User: The target is a DUF7344 domain-containing protein from Haladaptatus: MSSDSTDLPRTGTNSIGSDDLDTLMELLADHRRRYALYYLRKQESEVEIDELASRIAEWDSDDRERILTELRHKHLPKMEEVGIIERDGDEVRREDTNDPIDRYLDIAGEVEKLP

The starting minibinder is: MKKYEDMTLEEKAEYAKKIFEKKPDSLKKDAYDKVGLPFEDTKKFLKSKKPKFWFEKLVFIQALYKAGYDIEELIQ

Co-folded model of the target and the binder:
């Protein structure tokens, strides 16, 4: 057994595996999840889910109650599972990381020219 | 030809596709390295024709721009 090519641990510099990367790209394919992350990154503290829904409704010109339902039952659970947010009851905050997802979101926000 | 900053998102996505198809991977990787993105891990999404990955093309062309490439020159 070769010791150089098959035994190296990847704990400190984990590459994104195919399934993990697919999950990340799927997460960021939805503009409401992107908008949520852009808003949360600007905040220094937890944000009420109701407030987040209101901000997205403004940006999307859509029904706040529908967005709130989607956030609670679809978007936030997905984002929490990936580890990009933390949830505490009706509050949520962005997990601050130095991984490529933050850099990706910086570039994405620039091209979308969000308010 | 419009300046990059004046292009619509649809125009940027179309030019991103053309640049991706036309330019060597070494140039694309150089740009991604300069902006801190993992080119080899994301390359397959840039190749995808699925509508949900349309946004990935926008990130690609914006990354080229931020890395200092002249988009208008790359298109020609």

Where do they meet?

Expert: On a helical face of the target, where Met25, Tyr104, Ile107, Ala108 and Val111 offer nonpolar surface among the charged Asp22, Glu26, Arg34, Arg103 and Glu110. All structures and outcomes here are computed predictions, plausible but unverified by measurement.

User: Binder Phe45 touches target Asp22 and Met25; Phe55 touches Arg34 and Ala108; Val59 touches Tyr104 and Ala108. Would F45I+F55V+V59L outbind the starting design, our current lead?

Expert: Probably not; it is predicted to fall far short. Ile45 shifts to target Leu21, Val55 to Met25, Leu28 and Ala29, and Leu59 adds Met25 and Ile107. The rearranged side chains may fit less snugly.

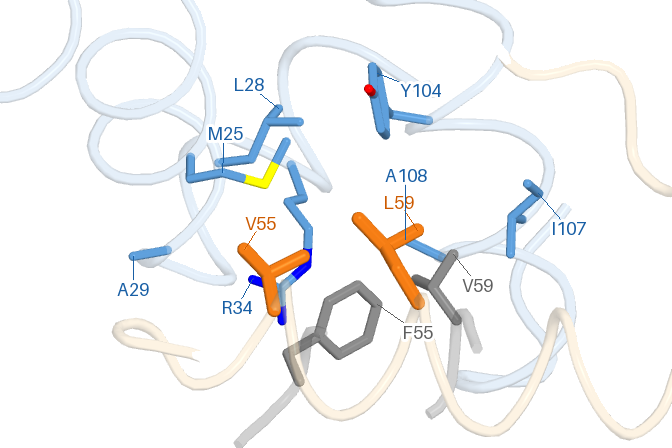
F55V and V59L near target Met25, Arg34 and Tyr104, with old side chains gray, new ones orange and target residues blue. The close-ups each come from a single predicted structure, whose polar contacts are dashed; some don't hold up in repeat predictions, and the text doesn't count them.

User: Binder Val35 packs against target Ile107, its backbone hydrogen-bonding to Arg103. Does V35D+F55W strengthen or weaken the complex?

Expert: It is predicted to weaken it greatly, leaving no reliable pose. Aspartate may suit nonpolar Ile107 poorly, and tryptophan may be too bulky.

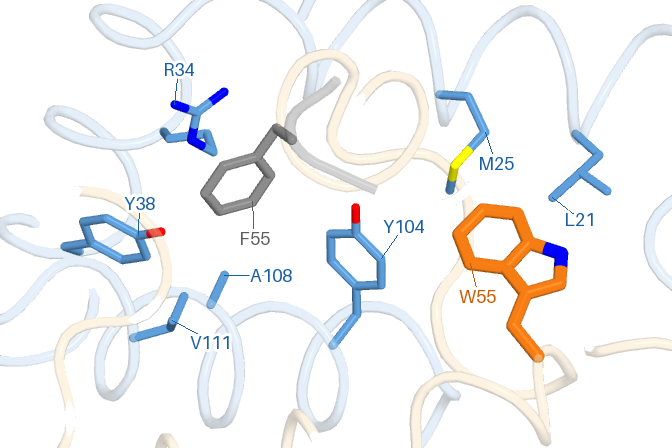
F55W overlaid on the lead's pose, near target Arg34, Tyr104 and Ala108.

User: Binder Leu37 rests on target Arg103, Tyr104 and Ile107. Does L37E+F55K+V59L help or hurt?

Expert: It hurts predicted binding badly, and the placement becomes uncertain. Burying new charges is a plausible cost.

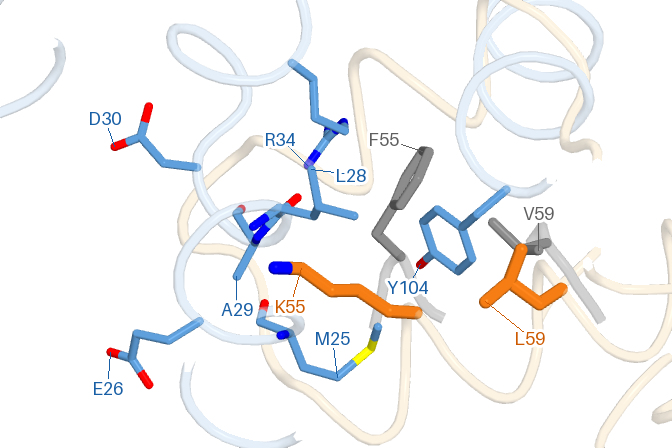
F55K and V59L overlaid on the lead's pose, near target Met25, Arg34 and Tyr104.

User: Binder Lys52 touches target Ala29 and forms a salt bridge with Glu26, while Glu56 hydrogen-bonds to Tyr104. Would L37F+K52I+E56R beat the current lead?

Expert: Probably not; it models far worse. Phe37 keeps leucine's partners, Ile52 touches target Met25 and Glu26, and Arg56 pairs with Asp22. That may not repay losing the Glu26 bridge, the Tyr104 bond and binder Phe45's packing.

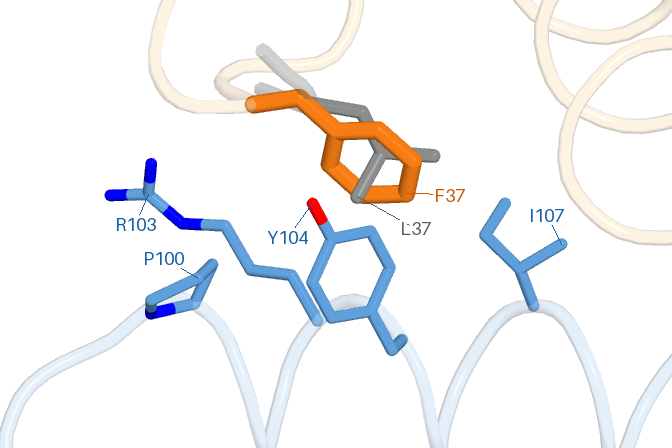
L37F beside target Pro100, Arg103, Tyr104 and Ile107.

User: What does L37G+F55R, replacing two nonpolar binder contacts, do to the complex?

Expert: It weakens it sharply in the prediction, with no dependable pose. Glycine has no side chain to pack, and arginine may be repelled by target Arg34.

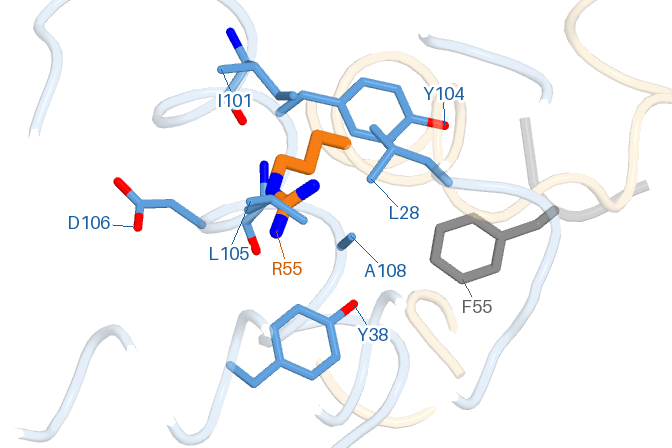
F55R overlaid on the lead's pose, near target Leu28, Tyr104 and Ala108.

User: Binder Phe53 touches target Met25, and Ala63 just grazes Ile107. Is F53Y+F55G+A63Y a help or a hindrance?

Expert: A large predicted hindrance, with no convincing arrangement. Gly55 could leave a cavity and loosen its helix, or Tyr63 could crowd the interface.

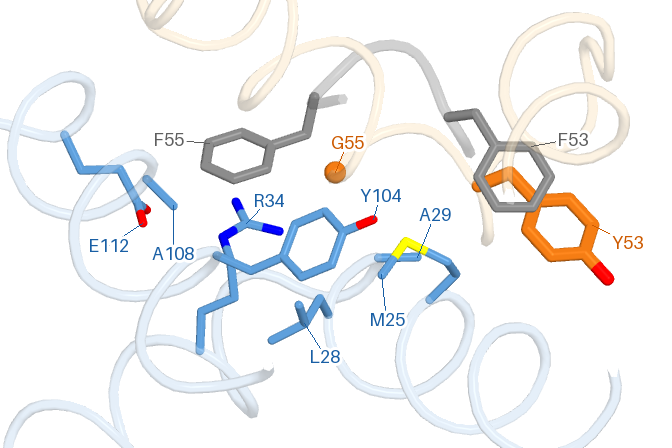
F55G and F53Y near target Met25, Ala29, Arg34 and Ala108.

User: Binder Leu9 packs against target Val111. Would L9G+F53H bind better?

Expert: Probably not; they're predicted to be even. Neither new residue holds a steady contact, which suggests the old ones are dispensable. Binder Glu56 picks up target Met25.

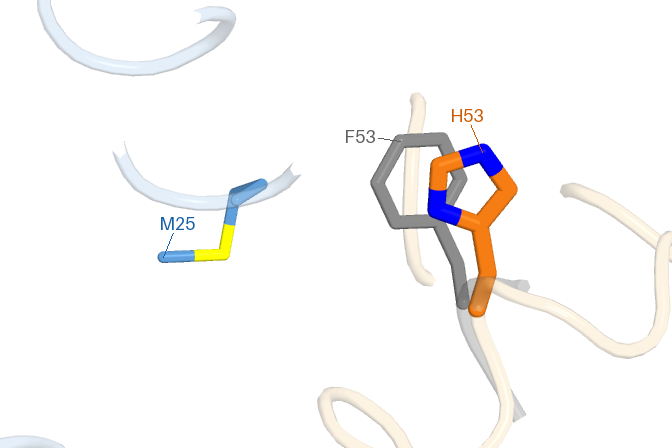
F53H with target Met25.

User: Binder Gln62 lies on target Ile107 and Val111 and hydrogen-bonds to Glu110. Does L9R+L37F+Q62M tighten or loosen the complex?

Expert: It is expected to loosen it greatly, and no pose is trustworthy. Methionine cannot replace that hydrogen bond, though Phe37 also appears in an earlier poor mutant.

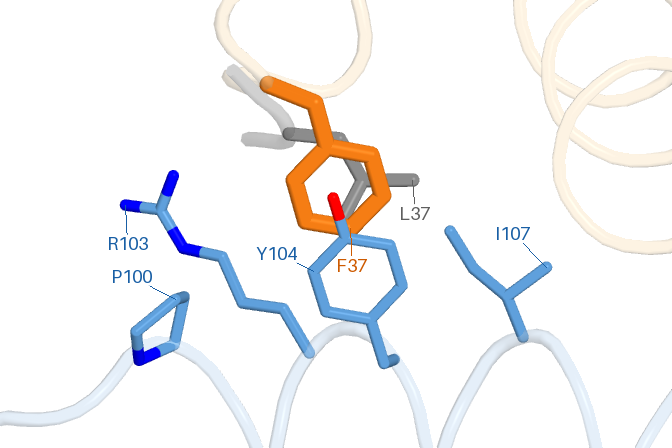
L37F with target Pro100, Arg103, Tyr104 and Ile107.

User: Binder Lys12 sits near the like-charged target Lys113. Does K12Y+K52W, which also changes Glu26's partner, help or hurt?

Expert: It hurts considerably in the model. Tyr12 reaches target Val111, but Trp52 keeps only Ala29, and binder Val59 leaves Ala108. Both mutants lacking Lys52 do poorly, so its salt bridge probably matters.

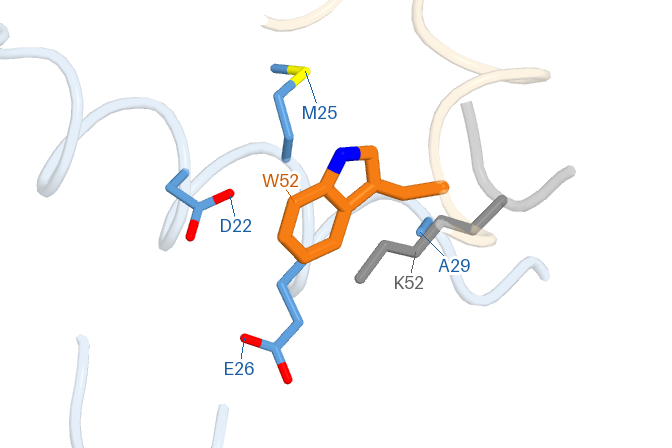
K52W near target Asp22, Met25, Glu26 and Ala29.

User: Would V35F+F55H+Q62L, changing binder contacts with target Ile107, Arg34 and Glu110, outdo the current lead?

Expert: Probably not; it is predicted to trail far behind, without a settled pose. Leu62 cannot hydrogen-bond to Glu110, but the other mutations could be equally responsible.

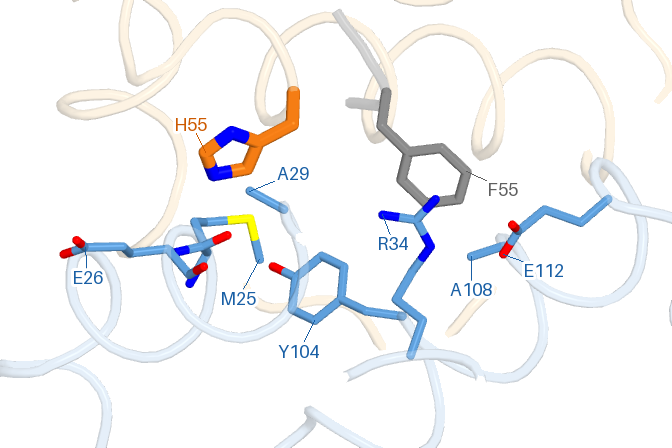
F55H near target Arg34, Tyr104, Ala108 and Glu112.

User: Does K12S+V35Q, at the binder positions facing target Lys113, Arg103 and Ile107, strengthen or weaken the complex?

Expert: Neither, by prediction. Ser12 has no lasting contact, so relieving that repulsion apparently buys little. Gln35 keeps the Ile107 packing and the Arg103 bond, which needs only backbone.

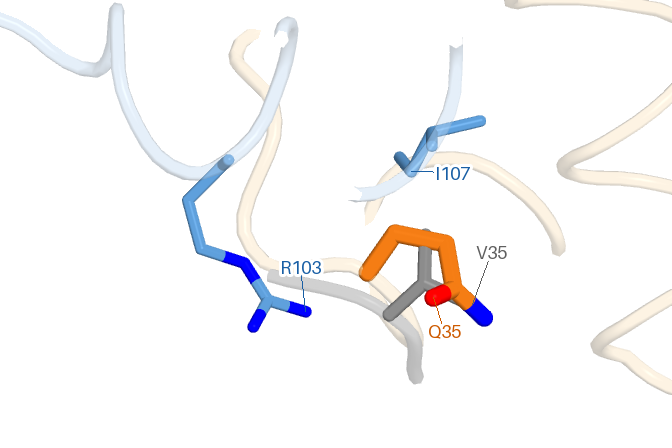
V35Q beside target Arg103 and Ile107.

User: Binder Gly36 only brushes target Pro100 and Arg103. With Tyr104's partner changed too, does G36W+E56V help or hurt?

Expert: It hurts predicted binding severely, leaving the pose unresolved. Valine cannot hydrogen-bond to Tyr104, and tryptophan may strain a loop suited to glycine.

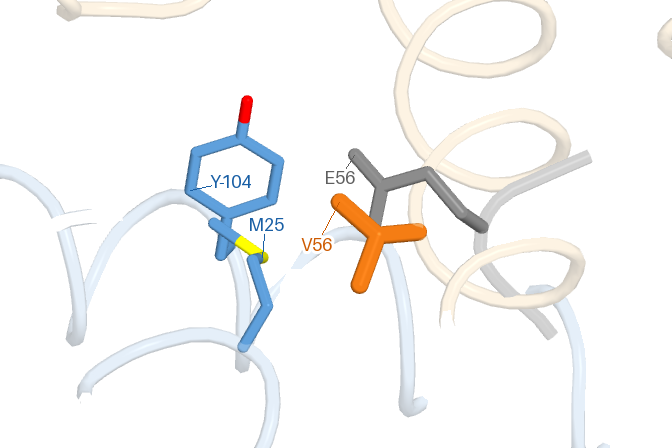
E56V near target Met25 and Tyr104.

User: Binder Thr42 grazes target Leu21, Lys44 forms a salt bridge with Asp22, and Ile61 has no steady contact. Would T42V+K44S+I61L come out ahead?

Expert: Probably not; it models worse. Val42 packs against Leu21, but neither Ser44 nor Leu61 engages the target. The missing Asp22 bridge is a likely cost, alongside shifts in packing elsewhere.

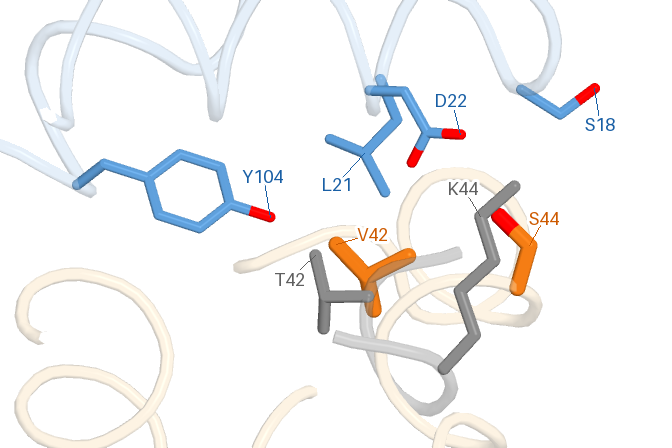
T42V and K44S near target Leu21, Asp22 and Tyr104.

User: Binder Lys18 has no steady target contact, whereas Gln62 bonds to target Glu110. Does K18I+Q62H strengthen or weaken the complex?

Expert: It is predicted to strengthen it, and this mutant becomes the current lead. His62 retains glutamine's contacts and also packs against Glu110, so a ring that can hydrogen-bond seems to suit this spot. Ile18 stays off the interface but could help indirectly.

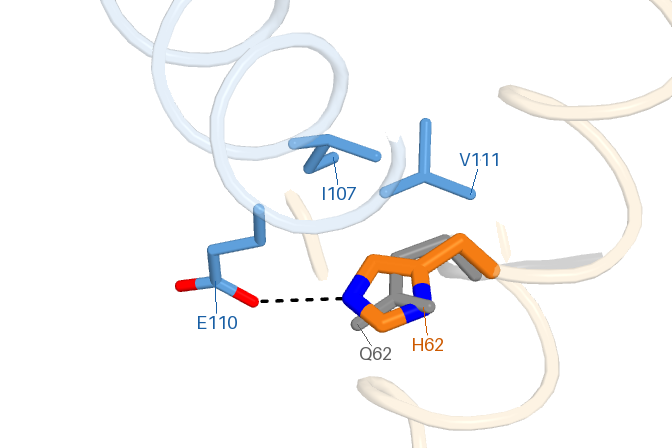
Q62H beside target Ile107, Glu110 and Val111.

User: In this lead, binder Val35 touches target Ile107, while Glu56 touches Met25 and bonds to Tyr104. Does V35P+E56Q help or hurt?

Expert: It hurts greatly in the prediction, with no reliable placement. Proline may distort its helix; glutamine can still hydrogen-bond, so its role is unclear.

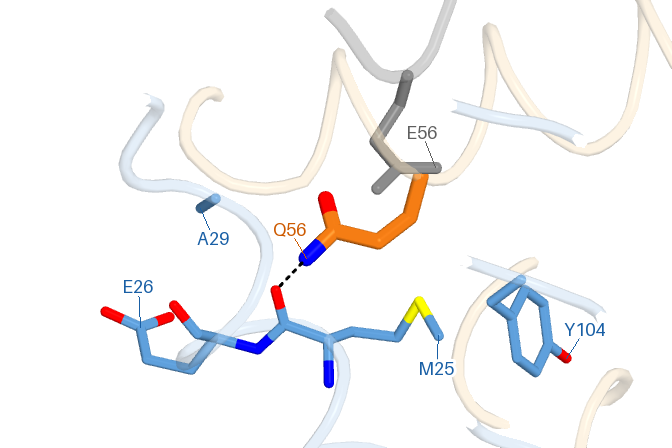
E56Q near target Met25, Glu26, Ala29 and Tyr104.

User: Binder Lys66 lies on target Ile107 and pairs with Glu110, and Val59 covers Tyr104 and Ala108. Would V59K+K66R beat the current lead?

Expert: Probably not; it is expected to be far weaker and has no credible pose. Arginine preserves the charge, so lysine in Val59's nonpolar niche is the likelier problem.

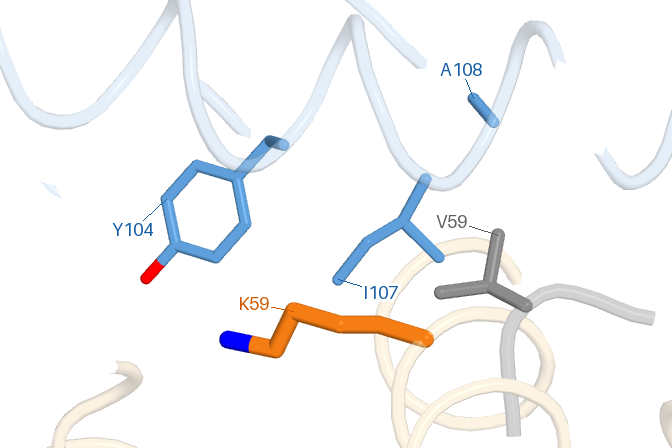
V59K near target Tyr104, Ile107 and Ala108.

User: Binder Phe53 now touches target Glu26 and Ala29, and Phe55 touches Arg34, Ala108, Val111 and Glu112. What does F53Y+F55I do to the complex?

Expert: It strengthens it in the model, and both mutations join the current lead. Tyr53 keeps Ala29 and hydrogen-bonds to Glu26, a plausible gain. Ile55 keeps Arg34 and Glu112, perhaps retaining enough nonpolar bulk. Tyr53 also appears in the poor Gly55 mutant, so context evidently matters.

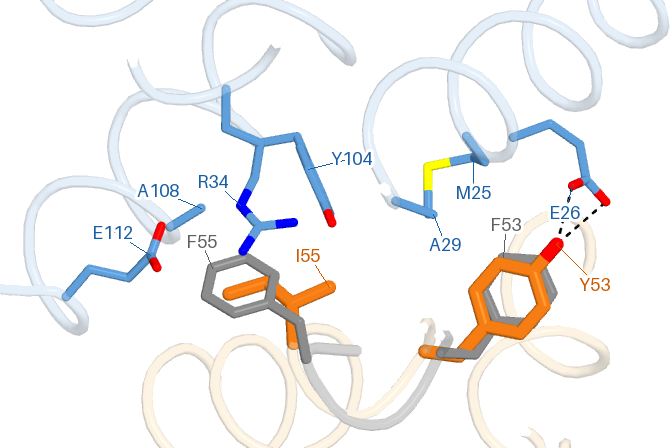
F55I and F53Y near target Glu26, Ala29, Arg34 and Glu112.

User: Does G36Q+I55Y, changing that binder isoleucine and the glycine skimming target Pro100 and Arg103, help or hurt?

Expert: It hurts predicted binding. Gln36 packs against Arg103 and Tyr55 against target Leu28 and Arg34, but binder Glu56 loses its Tyr104 bond. Either larger side chain might nudge the binder out of position.

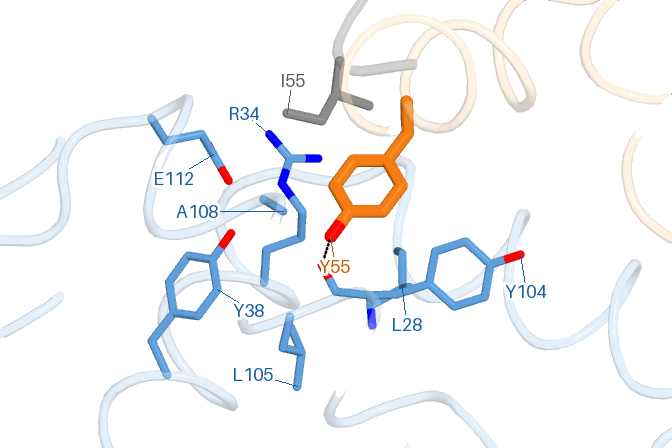
I55Y near target Leu28, Arg34, Tyr104 and Glu112.

User: Binder Asp41 touches target Leu21, Lys43 has no steady contact, and Glu56 bonds to Tyr104. Would D41A+K43L+E56H bind better than the current lead?

Expert: Most likely yes, by prediction, so it takes over. His56 hydrogen-bonds to both Tyr104 and the backbone of target Met25, packing against each. Ala41 meets Leu21 without a charge, and Leu43 stays clear of the target. Histidine's bridging is an appealing explanation, but no mutant isolates it.

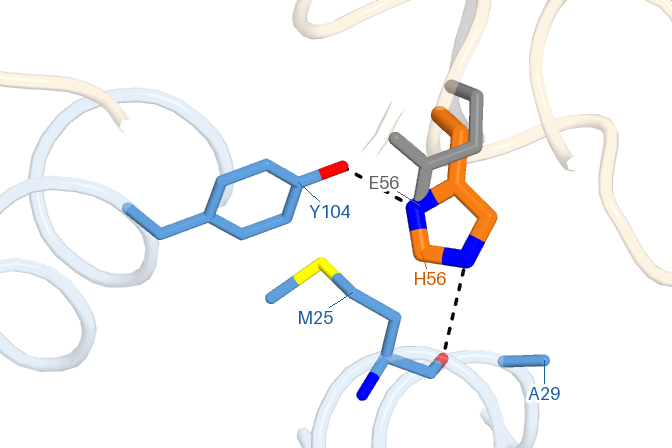
E56H beside target Met25, Ala29 and Tyr104.

User: Which design is best overall?

Expert: That one, carrying K18I+D41A+K43L+F53Y+F55I+E56H+Q62H. It has a confidently modelled interface and is predicted to bind far better than the start.

Its sequence is: MKKYEDMTLEEKAEYAKIIFEKKPDSLKKDAYDKVGLPFEATLKFLKSKKPKYWIHKLVFIHALYKAGYDIEELIQ

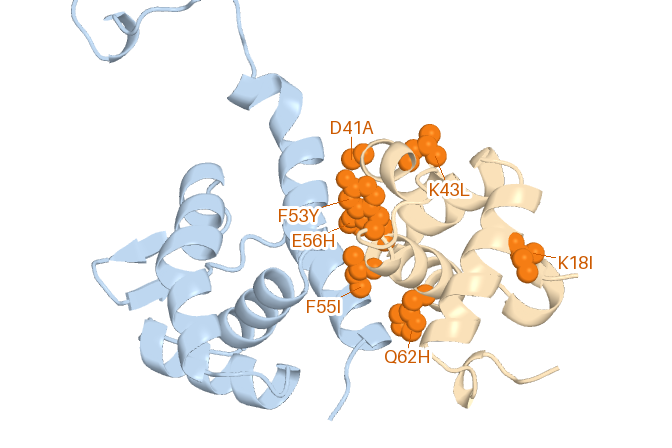
The final complex, with the target pale blue, the binder pale orange and the changed side chains as orange spheres.

User: What does this target want from a binder?

Expert: The predictions favor nonpolar binder residues at the center: Leu37 and Val59 against target Tyr104 and Ile107, Phe45 against Met25, and Ile55 against Arg34 and Ala108. Beside them, they favor rings that hydrogen-bond: binder Tyr53 to Glu26, His56 to Tyr104 and Met25, and His62 to Glu110. Binder lysines 44, 52 and 66 complement the target's acidic Asp22, Glu26 and Glu110.

Most mutations come in groups, so individual blame is tentative. Still, the predictions argue against charge at binder positions 37, 55 and 59, glycine or tryptophan at 55, replacing Gly36, purely nonpolar residues at 56 or 62, and giving up the salt bridges.